# Editing a nanobody against a DUF7674 protein

The target is a DUF7674 domain-containing protein from Gammaproteobacteria: MCESRDKFCEDVKAKFPQVKEMVEIEYQKRWADYDEKFYSYTWFEALANAINGEMQKSTDPIKYVDLFDFIRYSYLTGTDDIKQTVDVAFVENLFWLISADKARPYWSVLPETLKDLYVKFHRRTPL

The starting nanobody, numbered sequentially along its chain: EVQLLESGGGEVQPGGSLRLSCAASGFTLEDRRMSWYRQAPGKQREWVSEIKYFGRTEYAESVKGRFTISRDNAKNTLYLQMSSLRAEDTAVYYCAKAGGSYYPGEAAHWGQGTLVTVKP

All structures and binding outcomes here are computed predictions, not measurements.

## Across the three CDR loops

How does the binder edit E58K rate for affinity: positive, negative or null? Strongly negative, by prediction. In CDR2, E58 only grazes target A32, yet with lysine the binder cannot be placed reliably. So faint a contact does not explain the loss. The starting design remains the baseline, the best design so far, on which each step builds.

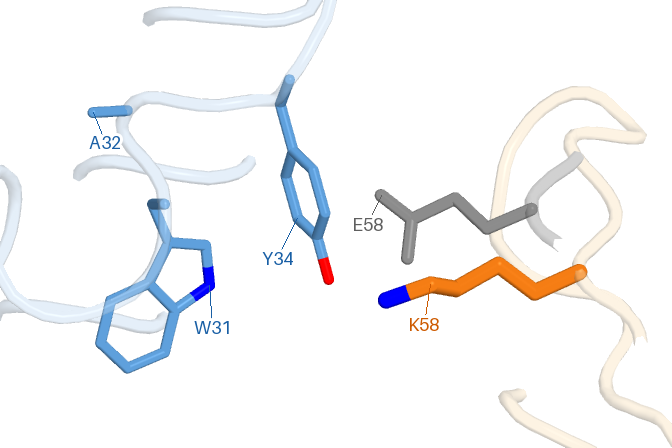
E58K beside target W31, A32 and Y34, with the old side chain gray, the new one orange and target residues blue. Each close-up shows one of several predicted models, with close polar atoms joined by dashes; only those that persist from model to model count as bonds in the text.

Is Y53W neutral as far as binding goes? No, it is predicted to be detrimental. Y53 in CDR2 hydrogen-bonds to target R5 and rests against target Y41, whereas the tryptophan variant has no dependable pose. The larger ring may fit poorly here.

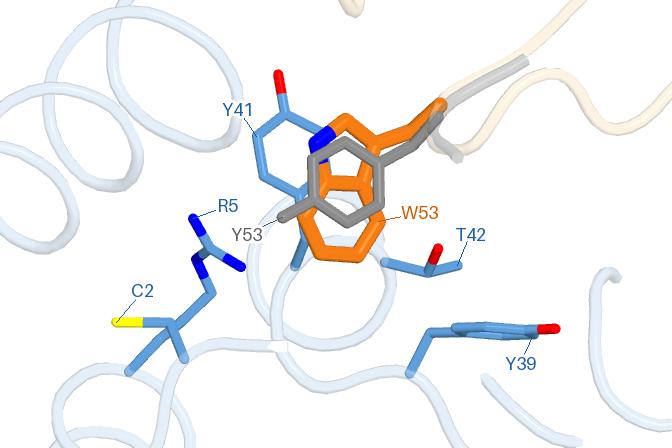
Y53W among target R5, Y39, Y41 and T42.

What is E58K/E106Y likely to do to binding? It is expected to diminish it greatly. Binder E58 skims target A32, and E106 in CDR3 skims target W96 and L97; after the edits, the binder's placement is uncertain. E58K alone already causes a large loss, so the tyrosine's effect cannot be read.

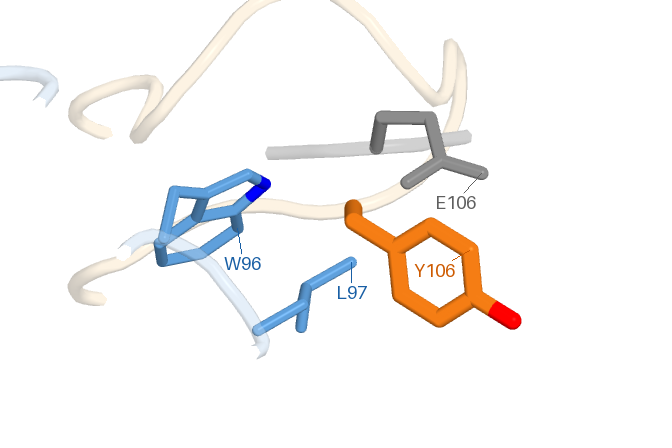
E106Y beside target W96 and L97.

Does Y102N/A108T improve affinity? No, predicted affinity drops. In CDR3, Y102 lies against target R30, T42 and A46, hydrogen-bonding to the backbone of T42 and A46, while binder A108 meets target W96. The variant gives no trustworthy pose. More polar side chains may weaken this packing, but either edit could be responsible.

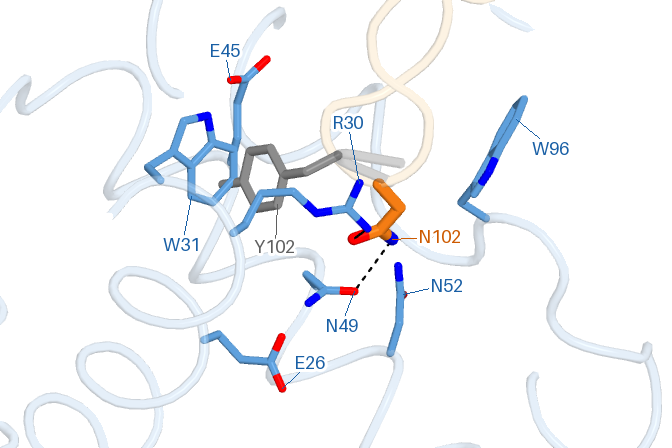
Y102N with target residues including R30, W31, E45 and N49.

Is E58R positive, negative or null for affinity? Strongly negative, as computed. The light touch of binder E58 on target A32 again gives way to an unsettled pose. Both positively charged replacements fare badly on this baseline, for reasons the contacts do not reveal.

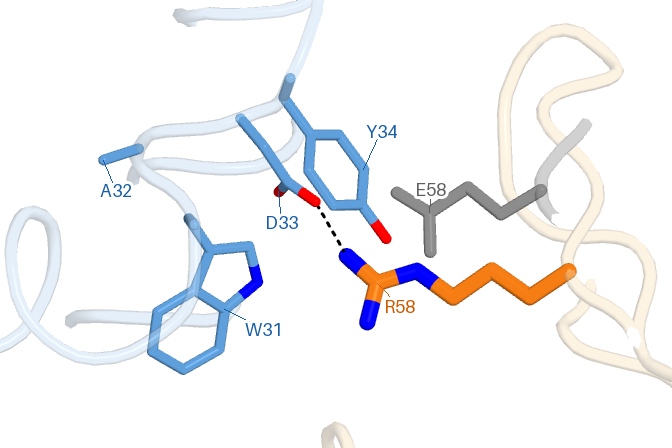
E58R near target W31, A32, D33 and Y34.

Is D31T/R32K a neutral change? No, it is predicted to be highly detrimental. In CDR1, D31 hardly reaches target Y41 and Q84, but binder R32 leans on target V88 and forms a salt bridge with target E92. The edited binder has no reliable placement. R32 has more to lose, although this step cannot separate the edits.

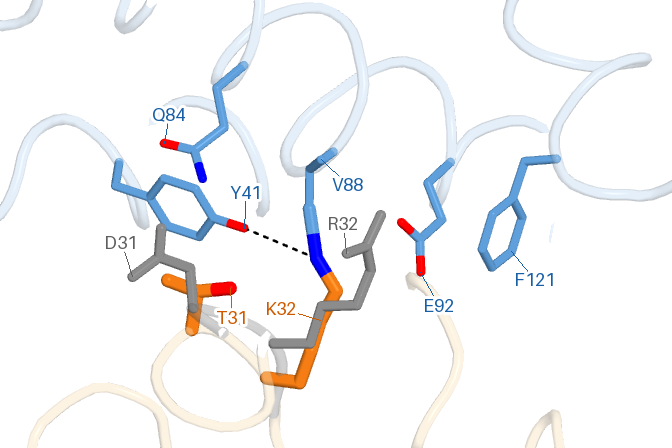
D31T/R32K with target Y41, Q84, V88, E92 and F121.

What should D31P/E106D do to binding? It is expected to enhance it greatly, and both edits enter the baseline. Where binder D31 only brushes target Y41 and Q84, proline sits against both and against target V88. In CDR3, the shorter D106 settles on target W96, which E106 merely grazes. Binder Y102 loses its packing with target A46.

Proline may stiffen CDR1 while offering a nonpolar ring to the target's helices, and aspartate may fit better beside the tryptophan. Neither edit can be credited alone.

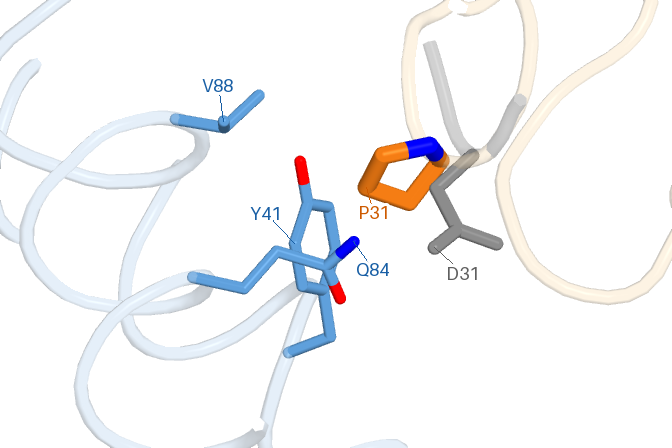
D31P beside target Y41, Q84 and V88.

Does R32K by itself improve affinity? No, modelled affinity drops sharply. Binder R32 contacts target V88 and pairs with target E92, and lysine leaves the pose in doubt. Since the charge is unchanged, arginine's reach and its flat, hydrogen-bonding guanidinium group probably matter.

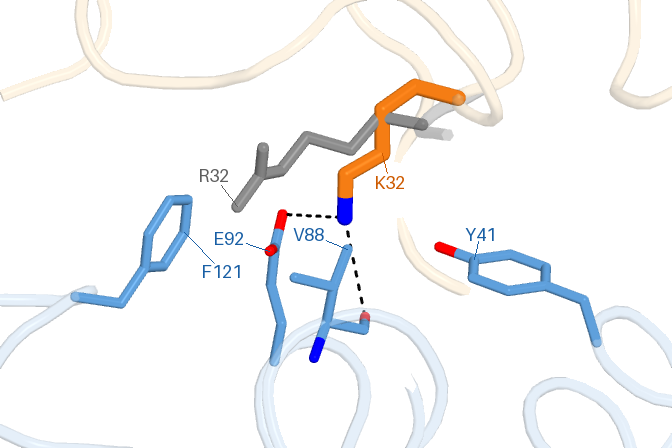
R32K near target Y41, V88, E92 and F121.

How does E58K rate on the current baseline: positive, negative or null? Positive, by prediction, and it is carried forward. Binder E58 now lies close to the like charge of target D33. Lysine replaces that likely repulsion with a salt bridge and also rests on target Y34. The same edit fares very badly in the starting design, so its value depends on the rest of the binder.

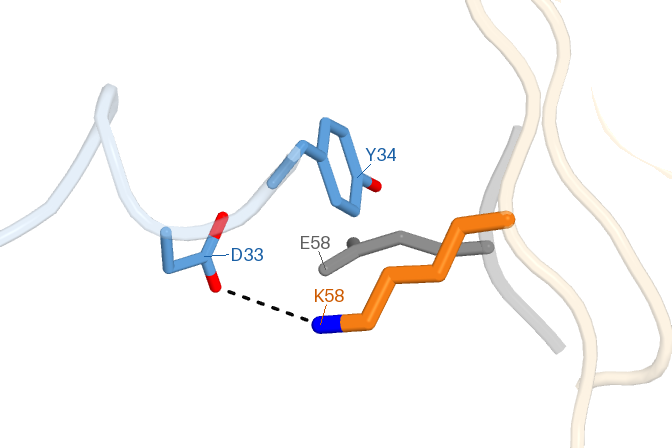
E58K beside target D33 and Y34.

## CDR3 and the surface around target E92 and W96

Is G99A neutral for binding? No, it is computed to be detrimental. G99 in CDR3 lightly touches target N93 and W96. Alanine makes fuller contact with W96, and binder R56 gains a hydrogen bond to target Y39. These gains do not explain the decline; perhaps the loop needs glycine's backbone freedom.

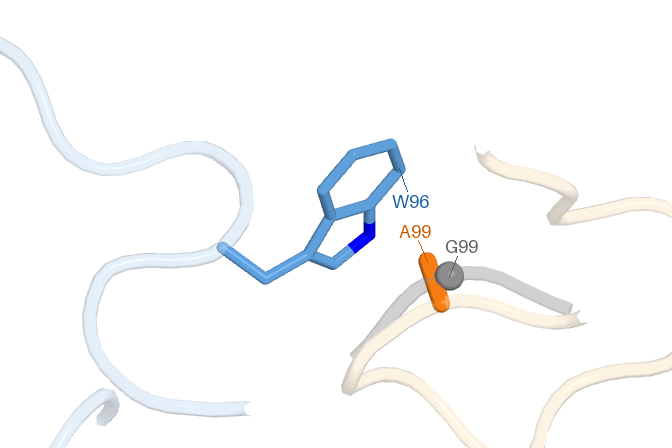
G99A next to target W96.

What is K97W likely to do? It is predicted to diminish binding greatly. K97, at the base of CDR3, forms a salt bridge with target E92 and lies along target F121. Tryptophan touches both but cannot pair with the charge. Binder G100 gains a backbone hydrogen bond to target N93, while binder Y53 parts from target Y39. Covering a carboxylate with a bulky neutral ring is a plausible cost.

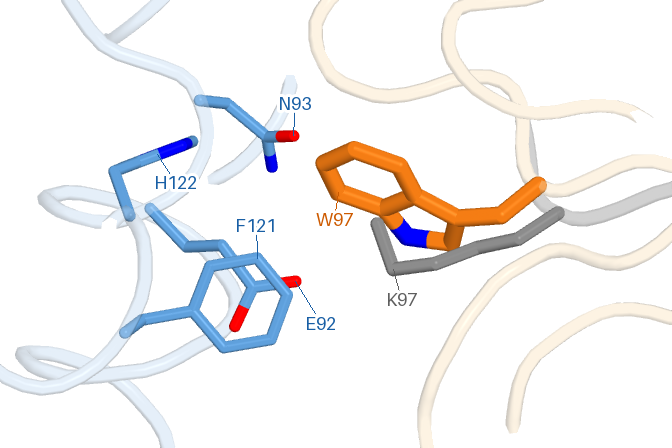
K97W among target E92, N93, F121 and H122.

Does K97A/D106G raise affinity? No, predicted affinity falls. Binder A97 keeps neither the bridge to target E92 nor the contact with target F121, and binder G106 scarcely reaches target W96. The pose shifts: binder A108 moves from target W96 to F121, which also picks up binder R32 and loses binder V2, while binder Y103 meets target L97. The missing salt bridge fits the previous step, but the edits are not separated.

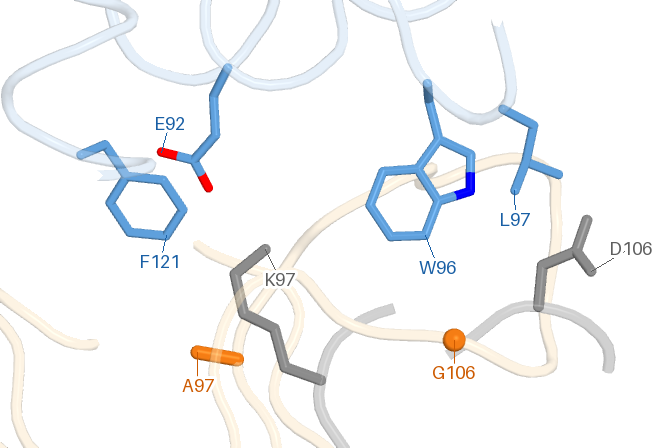
K97A/D106G with target E92, W96, L97 and F121.

## CDR2 and the surface around target Y39

Is F54Y positive, negative or null for affinity? About null, as modelled, so the baseline stands. F54 in CDR2 rests on target M1 and Y39, whereas tyrosine only skims target R5. Binder Y53 also loses touch with target Y39. Shedding these contacts costs little, suggesting that they contribute little overall.

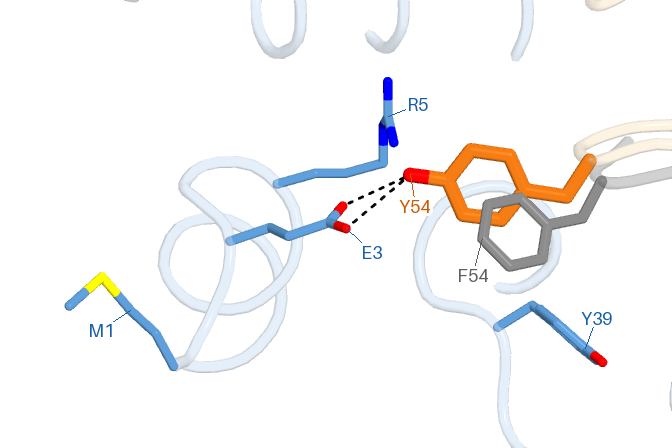
F54Y near target M1, E3, R5 and Y39.

Is Y53W neutral on this baseline? No, it is again predicted to be detrimental. Tryptophan keeps tyrosine's contact with target Y41 but loses the hydrogen bond to target R5 and the packing with target Y39. Binder R56 also leaves Y39 and forms a salt bridge with target D35. The extra bulk may disturb how CDR2 sits.

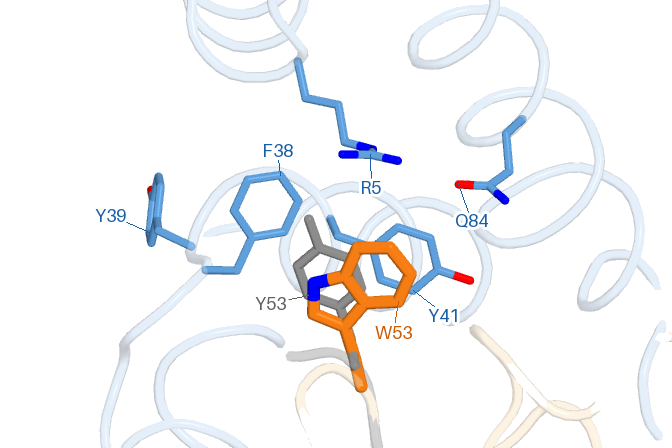
Y53W with target R5, F38, Y39, Y41 and Q84.

What is F54G likely to do to binding? It is expected to enhance it, and the edit joins the baseline. The ring's contacts with target M1 and Y39 shrink to a faint touch on Y39, so contacts do not account for the gain. Glycine may allow a turn in CDR2 that neither aromatic residue adopts easily.

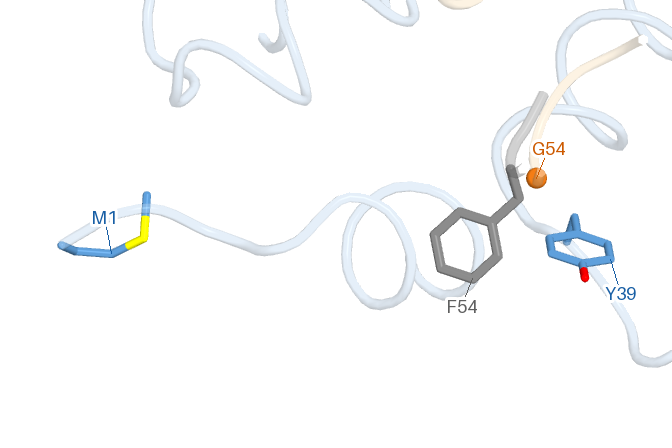
F54G beside target M1 and Y39.

Does Y53F improve affinity? No, predicted affinity is about steady, and tyrosine stays. Phenylalanine still lies against target Y39 and Y41, and it contacts target R5 without the hydrogen bond. Binder G100 gains a backbone hydrogen bond to target N49. Taken with Y53W, this suggests that ring size matters more than the hydroxyl.

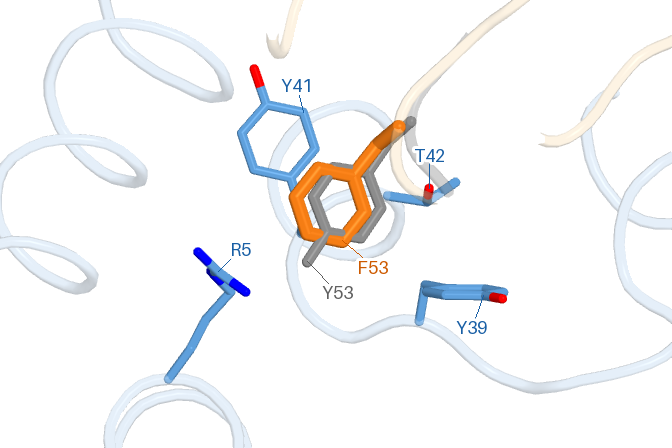
Y53F among target R5, Y39, Y41 and T42.

## CDR3 and CDR2 near target R30 to D33

How does G99A/Y102F rate: positive, negative or null? Negative, by prediction. Binder A99 again presses on target W96, where glycine makes only slight contact. Binder Y102 rests on target R30, but phenylalanine finds no lasting partner. G99A is unfavorable alone on an earlier baseline, so the loss cannot be pinned on the missing hydroxyl.

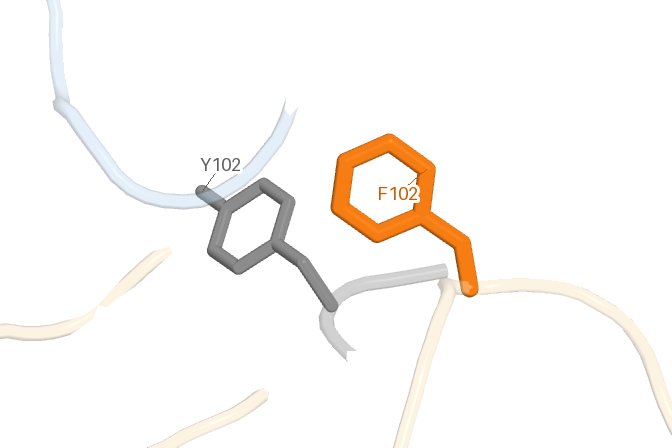
Y102F, with the old binder laid onto the new pose and no target residue near enough to draw.

Is K58F neutral as far as binding goes? Yes, it is predicted to be roughly neutral, and lysine stays. Phenylalanine trades the salt bridge with target D33 for packing against target A32 and D33, while binder R56 comes near the like charge of target R30. Packing may compensate for the bridge, or the earlier gain from E58K may come mostly from removing a negative charge.

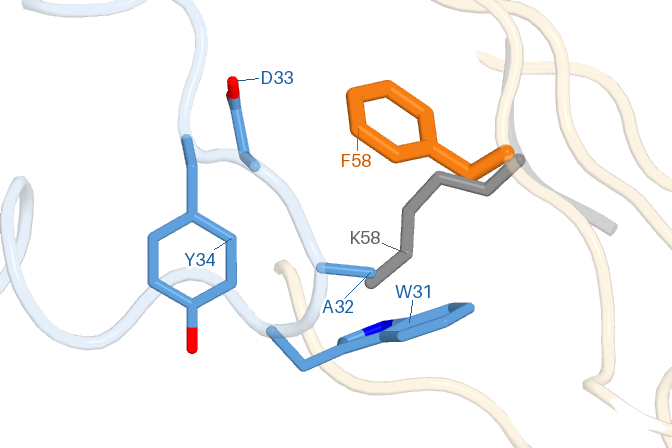
K58F beside target W31, A32, D33 and Y34.

## The whole interface

The best design of the series carries D31P/F54G/E58K/E106D. It is predicted to bind far better than the start, and its interface is modelled with confidence.

Its sequence: EVQLLESGGGEVQPGGSLRLSCAASGFTLEPRRMSWYRQAPGKQREWVSEIKYGGRTKYAESVKGRFTISRDNAKNTLYLQMSSLRAEDTAVYYCAKAGGSYYPGDAAHWGQGTLVTVKP

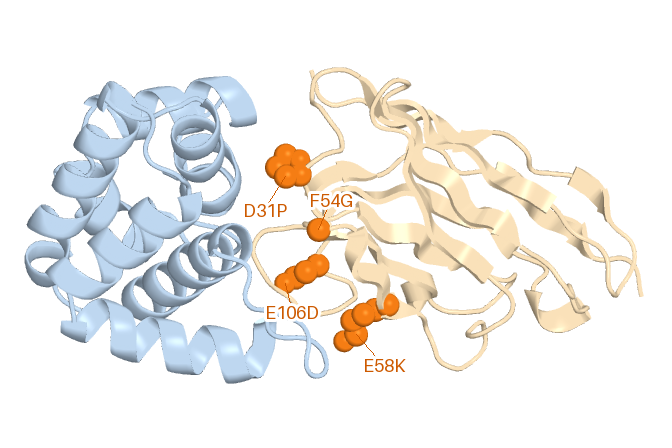
The final complex, with the target pale blue, the binder pale orange and the side chains that differ from the start as orange spheres.

The predictions favor positive charge around target E92: arginine at binder position 32 and lysine at 97, which also lie against target V88 and F121 respectively. They favor binder P31 and D106, assessed only as a pair, with the proline against target Y41, Q84 and V88 and the aspartate packing and hydrogen-bonding with target W96.

In CDR2, they favor tyrosine or phenylalanine at 53, among target R5, Y39 and Y41, and glycine at 54. Once P31 and D106 are present, lysine at 58 suits target D33 better than glutamate does, and phenylalanine serves about as well as lysine. Binder V2, R56, Y102 and A108 complete the interface at target F121, Y39, R30 and W96 respectively, though none is varied alone.

The predictions argue against lysine at binder position 32, tryptophan at 53, removing the charge at 97, and even an added methyl group at 99. Extra contact is not enough on this target: at both 54 and 99, glycine is favored over a residue that touches more.